# Antibody side chains against a Streptomyces LuxR-family regulator

Our target was a LuxR-family bacterial regulatory protein from Streptomyces.

Target sequence: MLRSSEEIKTAIVKLLSQGYDDKVVAKRLGISLRTFQPHLADIMRRIGARNRLHAGYLLRDLDISHEKAVEQQER

Starting antibody Fv: VH: QVQLVQSGAELKKPGSSVKVSCKASGYKFKSYFINWVKQAPGQGLEWIGRILPGLGDTHYNQDFKDKATLTVDKSTNTAYMELSSLRSEDTAVYYCARGGLTPGEDWGQGTLVTVSS VL: DIQMTQSPSTLSASVGDRVTITCKASENIDNDVSWYQQKPGKAPKLLIYGASNLQTGVPSRFSGSGSGTDFTLTISSLQPDDFATYYCGQDYKLPFTFGQGTKVEVK

Here is the predicted structure of the unmutated complex.
Amino acid sequence: MLRSSEEIKTAIVKLLSQGYDDKVVAKRLGISLRTFQPHLADIMRRIGARNRLHAGYLLRDLDISHEKAVEQQER
Amino acid sequence: QVQLVQSGAELKKPGSSVKVSCKASGYKFKSYFINWVKQAPGQGLEWIGRILPGLGDTHYNQDFKDKATLTVDKSTNTAYMELSSLRSEDTAVYYCARGGLTPGEDWGQGTLVTVSS
Amino acid sequence: DIQMTQSPSTLSASVGDRVTITCKASENIDNDVSWYQQKPGKAPKLLIYGASNLQTGVPSRFSGSGSGTDFTLTISSLQPDDFATYYCGQDYKLPFTFGQGTKVEVK
């Protein structure tokens, strides 16, 4: 179970980047779609995305986690 | 160990320009914004803008869009901020700061730019 | 632009005191607030992100709370190393903005 809003957002980006749609992502995280949507909106606003395609483009490079240790290795 | 090392202090005349560097190490440079922050003497913090090095995407505080230009050199993991048409009000310490969503997860040591005749 | 207003501007305290600093946003910013510590001649240091998450390496005597418009940074038992200026900042929307700062000084 995810503990914080920031952890939920990190997980949302990870699962969306694997090609899952919103409903599937919400289900896998154990949250409602109604809870999922505000988190995604927060991400898009904070990264400066103008639409979802632009958000996907930015999020390909951007790491929004606060995990900075050795486990944040290049891919 | 994340490190942001900035170029040294600058003494400039009004009307000139300056380019401050911020060399990043210890993390994947393209994956985090580099934010730039102004702190005038004895004052608080003012966000100038940021750049995402991988794509070069920039966002500027409108107060600085005609003053600051942000660029990166991915081959040297270095971010740059150029300040143009310098005036005495531009005298400040300028910081670079790395972040994903949070703009200041790690900070450079600051660069003092002094503008005087 | 979102205005961040800190109070107090200056706070005199002794080692061992419980210190509370507040930050008010001019509009709802959910929990998109960070707190920074800055000592003279040094860069700011991130303490708290997302209103209440403690940054790695920051002592547990620091905590953050609040949501919406009203936010609080608390130092449960002030230590000598904690005399500094503290800033809140919002990353809810561009342009990012900071509070004017709170100086915590020796009583």

Every structure and change in binding here was computed, and none was measured.

## The heavy-chain loops

We began with heavy-chain R50V, numbering each chain sequentially, and it scored far below the starting design. Arg50 had hydrogen-bonded to the backbone of target Arg46 and Ile47, and with valine the complex could not be modelled reliably. A short hydrocarbon side chain cannot make those bonds, which probably explained the loss.

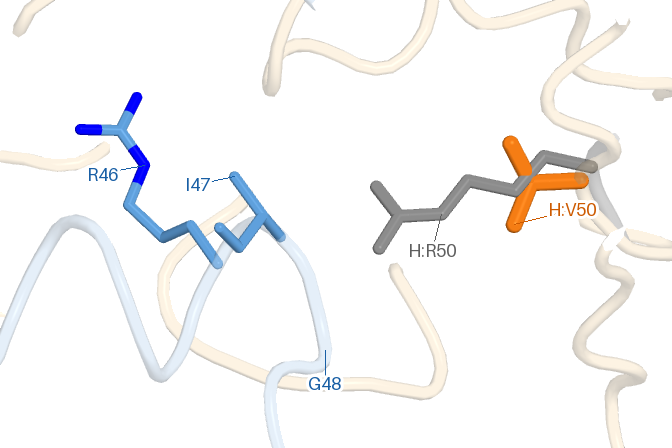
Heavy-chain R50V laid onto the earlier pose, with the old side chain gray, the new one orange, and target Arg46, Ile47 and Gly48 blue. Each close-up shows one of several predicted models, with close polar atoms joined by dashes; the description keeps to bonds found in a majority of the models.

Heavy-chain L101W reduced predicted binding. Leucine had rested against target Arg46 and Ile64, whereas the tryptophan variant found no dependable placement. The large ring may not have fitted that space.

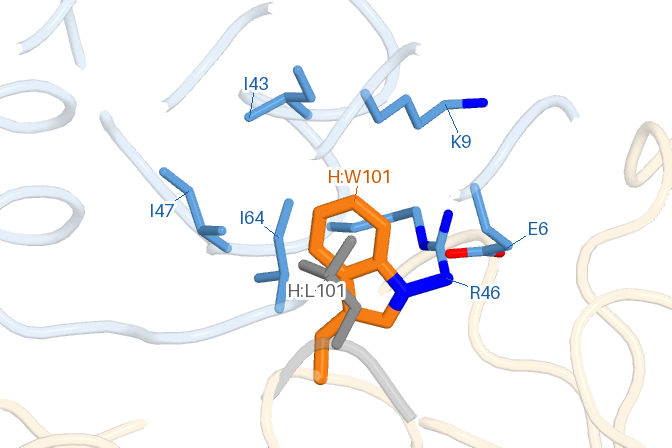
Heavy-chain L101W near target Ile43, Arg46, Ile47 and Ile64.

With heavy-chain K30R, predicted binding was essentially unchanged. Lysine had only grazed target Asp61, and arginine formed a salt bridge with it. Such a pairing can cost as much in lost hydration as it earns. The starting sequence remained the working design.

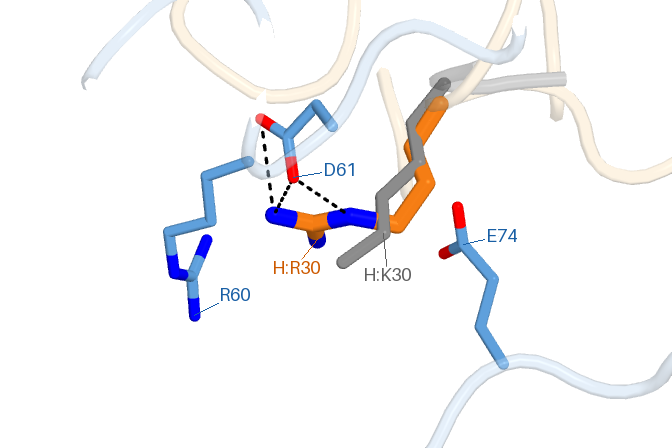
Heavy-chain K30R with target Arg60, Asp61 and Glu74.

## The first loop of each chain

Light-chain D32Y was predicted to bind more tightly and became the working design. Aspartate had formed salt bridges with target Arg45 and Arg46, but also sat near the target's acidic Glu6 and Asp42. Tyrosine hydrogen-bonded to Asp42 and lay against it and Arg46. Relief of charge repulsion plausibly outweighed the lost bridges. Elsewhere, heavy-chain His59 gained a hydrogen bond to the backbone of target Gly48, while heavy-chain Thr102 lost its bond to target His66.

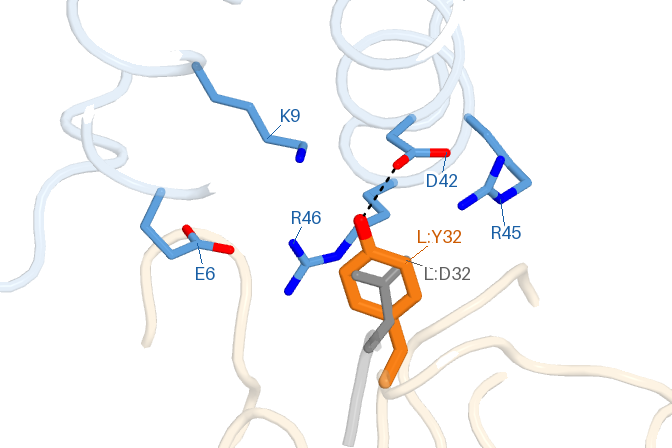
Light-chain D32Y among target Glu6, Lys9, Asp42, Arg45 and Arg46.

The next swap, heavy-chain F33L, scored about level and was not kept. Both side chains leaned on target Leu62, while neighbouring contacts shifted. An aliphatic group apparently served this hydrophobic contact as well as a ring.

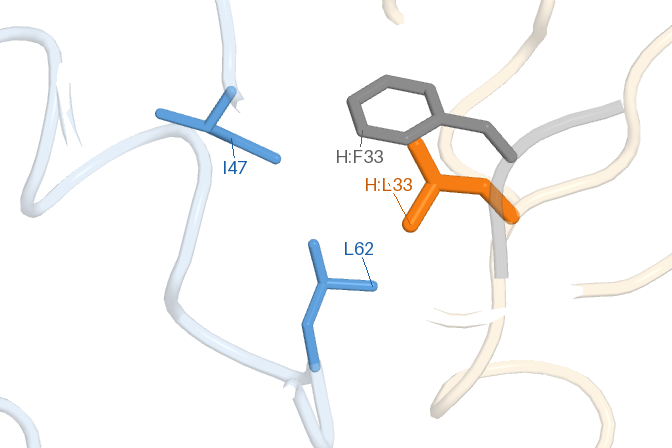
Heavy-chain F33L beside target Ile47 and Leu62.

Heavy-chain S31L was predicted to destabilize the complex severely. Serine had hydrogen-bonded to the backbone of target Asp61, and its own backbone had paired with that of target Asp63. Leucine yielded no trustworthy structure, so we could only infer that losing the hydroxyl, adding bulk, or both upset this close approach.

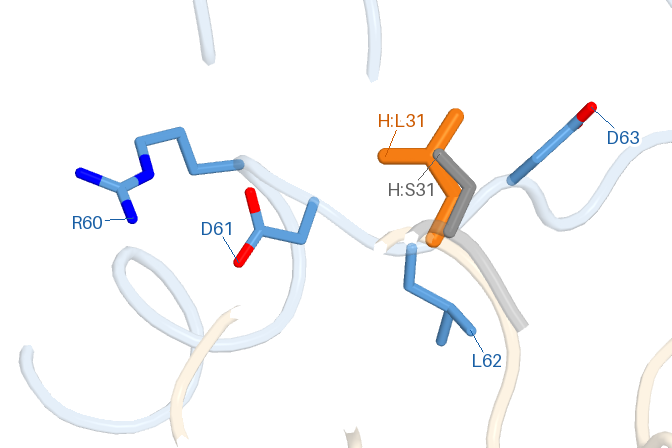
Heavy-chain S31L laid onto the earlier pose, with target Asp61, Leu62 and Asp63.

## Around target His54 and Arg46

Predicted binding improved with heavy-chain D57E, which joined the working design. Both acids hydrogen-bonded to target His54 and touched target Leu58, so their partners alone did not explain the gain. Perhaps glutamate's extra reach eased the geometry. Elsewhere, heavy-chain Leu55 met target Asp61 and heavy-chain Thr102 regained target His66, while heavy-chain Leu52 and His59 let go of target Leu58 and Gly48, respectively.

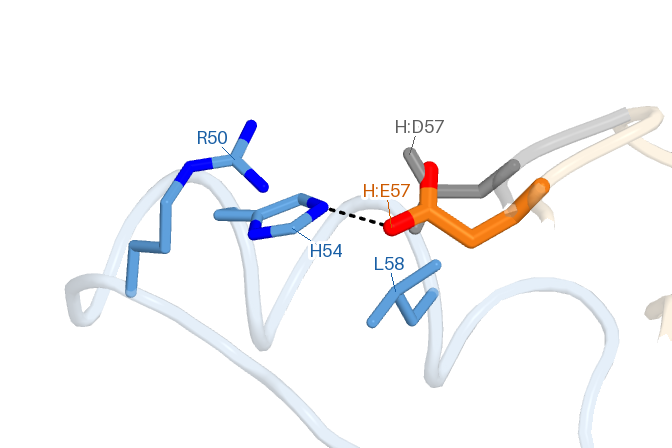
Heavy-chain D57E with target Arg50, His54 and Leu58.

Light-chain Y32S was predicted to be harmless but no better, so tyrosine stayed. By then tyrosine hydrogen-bonded to target Lys9 as well as Asp42, whereas serine merely brushed target Asp42 and Arg46. That so much contact could go suggested that the earlier gain came mainly from removing aspartate.

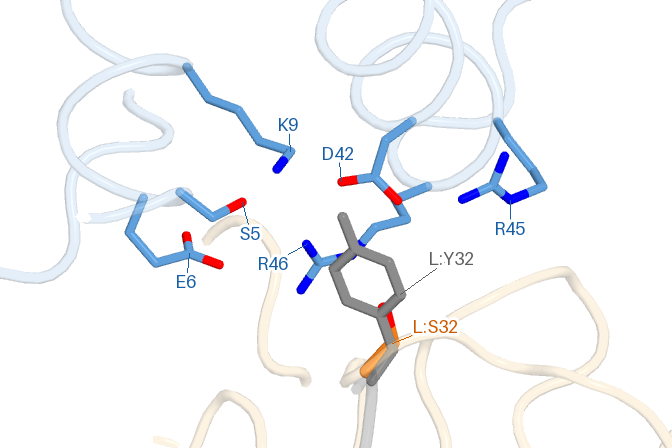
Light-chain Y32S near target Lys9, Asp42 and Arg46.

Heavy-chain R50N was predicted to bind far more weakly. Asparagine made no lasting contact with the target, giving up arginine's bonds to the backbone of target Arg46 and Ile47. New contacts from heavy-chain Phe33 and His59 to Ile47 did not compensate. Since both valine and a short polar residue fell far behind, this site seemed to need a hydrogen-bond donor with reach.

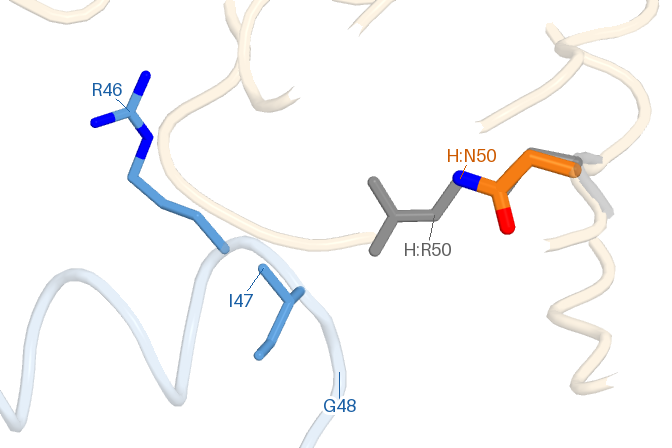
Heavy-chain R50N beside target Arg46, Ile47 and Gly48.

## Along the target from Tyr57 to His66

Heavy-chain E105Y scored above the working design and was carried forward. Glutamate had scarcely reached target His66, but tyrosine settled against it, probably offering the histidine ring a broader surface. The hydrogen bond to His66 also passed from heavy-chain Thr102 to light-chain Gln55, although the same exchange had accompanied light-chain Y32S without a net gain.

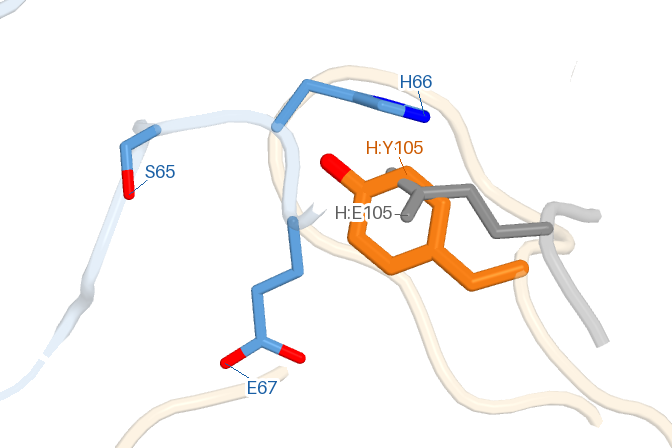
Heavy-chain E105Y with target Ser65, His66 and Glu67.

In the next trial, heavy-chain L55V left predicted binding about the same, and leucine was retained. Leucine had lain across target Tyr57, Leu58 and Asp61. Valine kept the Tyr57 contact and hydrogen-bonded to Asp61 through its own backbone, possibly offsetting its smaller surface.

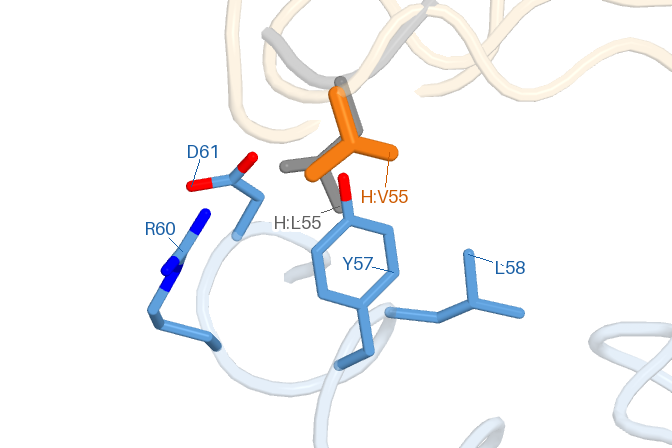
Heavy-chain L55V near target Tyr57, Leu58 and Asp61.

Heavy-chain L52T was predicted to be harmful. Leucine had nestled against target Leu62, while threonine only skimmed target Leu58, and heavy-chain Leu55 lost contact with target Asp61. The smaller, more polar residue likely covered this hydrophobic patch poorly.

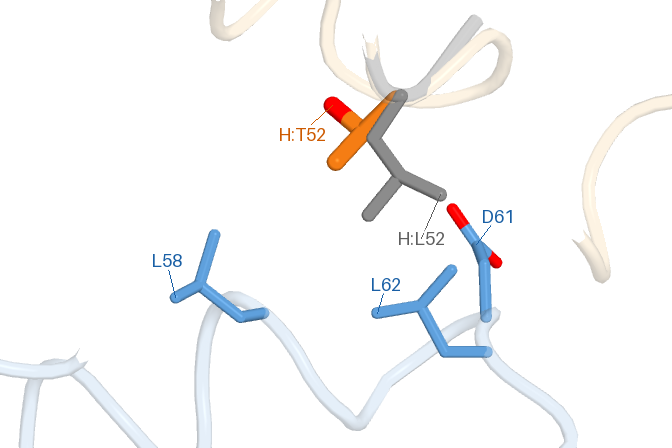
Heavy-chain L52T with target Leu58, Asp61 and Leu62.

## The second and third loops

Light-chain N53K made no real difference to predicted binding and was set aside. Asparagine had lacked a consistent partner, and lysine made only glancing contact with target Ser4 and Glu6. Placing a positive charge near that glutamate produced no salt bridge.

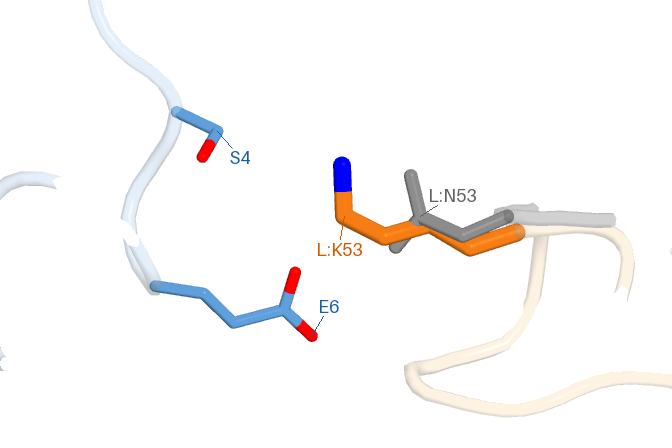
Light-chain N53K near target Ser4 and Glu6.

Heavy-chain G100S scored on a par with the working design, so glycine remained. Glycine had lightly touched target Leu62 and Asp63, and serine hydrogen-bonded to the Asp63 backbone. There seemed to be room for a hydroxyl, but its bond may simply have replaced one to water.

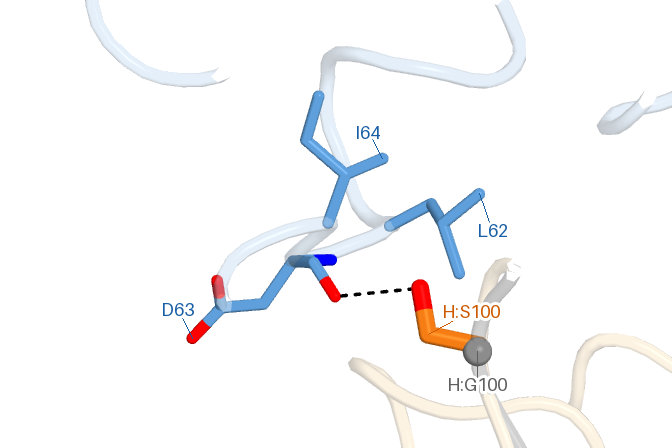
Heavy-chain G100S beside target Leu62, Asp63 and Ile64.

Heavy-chain E57D, a return to the original residue, reduced predicted binding. Aspartate preserved the bond to target His54 and the contact with target Leu58, and heavy-chain His59 even recovered target Gly48. Again the contacts gave no clear reason, but both directions of the swap favored glutamate, which stayed.

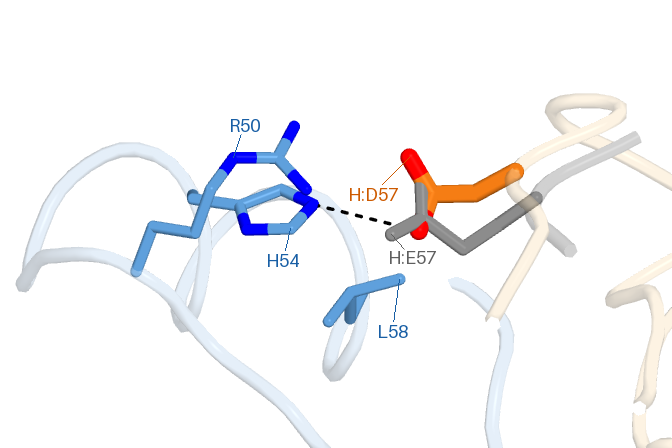
Heavy-chain E57D with target Arg50, His54 and Leu58.

Light-chain L94I was predicted to be neutral and was not adopted. Leucine had just reached target Gly48, and isoleucine had no persistent contact. With so little surface involved, the branching of the side chain probably mattered little.

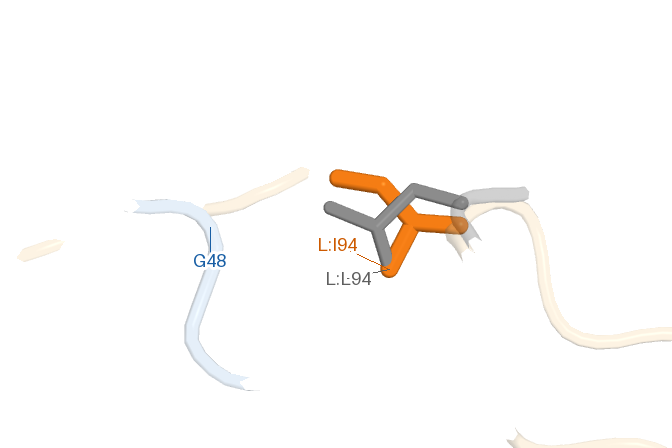
Light-chain L94I near target Gly48.

## Around target Asp42 and Arg45

Predicted binding held steady with light-chain K93S, and lysine stayed. Both residues sat against target Arg45, suggesting that this contact needed neither lysine's length nor its charge.

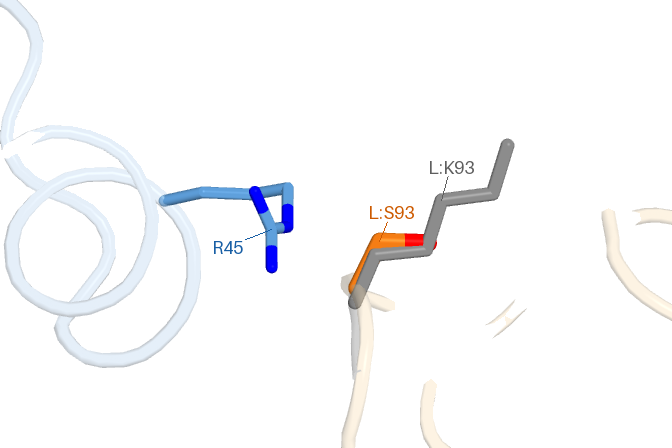
Light-chain K93S beside target Arg45.

Light-chain Y32F scored about even with the working design and did not replace it. Phenylalanine kept the ring against target Asp42 and Arg46 but lost the hydrogen bonds to target Lys9 and Asp42. Tyrosine, serine and phenylalanine had now fared alike, supporting the idea that the absence of negative charge was what counted.

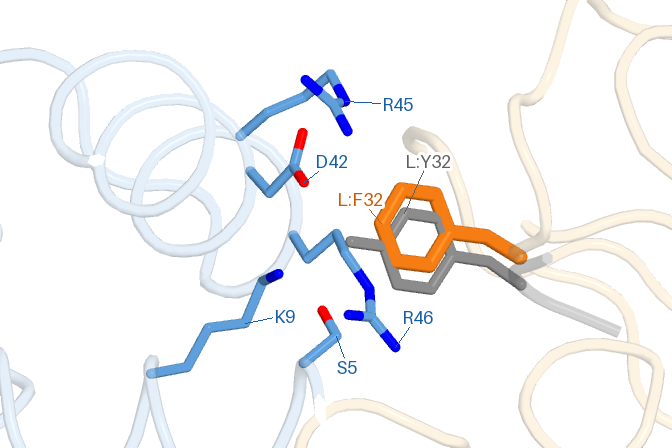
Light-chain Y32F among target Lys9, Asp42, Arg45 and Arg46.

## The whole interface

The best design combined heavy-chain D57E+E105Y with light-chain D32Y. It scored far above the start, and its interface was modelled with confidence.

Final sequence: VH: QVQLVQSGAELKKPGSSVKVSCKASGYKFKSYFINWVKQAPGQGLEWIGRILPGLGETHYNQDFKDKATLTVDKSTNTAYMELSSLRSEDTAVYYCARGGLTPGYDWGQGTLVTVSS VL: DIQMTQSPSTLSASVGDRVTITCKASENIDNYVSWYQQKPGKAPKLLIYGASNLQTGVPSRFSGSGSGTDFTLTISSLQPDDFATYYCGQDYKLPFTFGQGTKVEVK

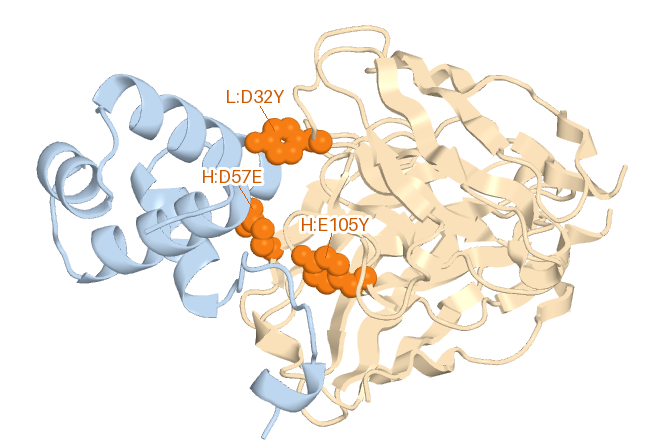
The final complex, with the target pale blue, the binder pale orange, and heavy-chain D57E+E105Y and light-chain D32Y as orange spheres.

So what did this target want? Above all, the predictions favored hydrogen bonds to its backbone: from the long heavy-chain Arg50 to target Arg46 and Ile47, and from the small heavy-chain Ser31 to target Asp61 and Asp63. They also favored medium-sized hydrophobic residues, with heavy-chain Leu52 on target Leu62 and heavy-chain Leu101 against target Arg46 and Ile64. Light-chain Asp91 and Tyr92 and heavy-chain Tyr32 made polar contacts too, but were never varied.

The predicted gains came from the longer acid at heavy-chain 57, facing target His54, an aromatic ring at heavy-chain 105, against target His66, and an uncharged residue at light-chain 32, beside target Glu6 and Asp42.

The predictions argued against shortening heavy-chain Arg50, enlarging heavy-chain Ser31 or Leu101, making heavy-chain Leu52 small and polar, or leaving aspartate at light-chain 32. An added salt bridge or hydrogen bond did not by itself guarantee better predicted binding.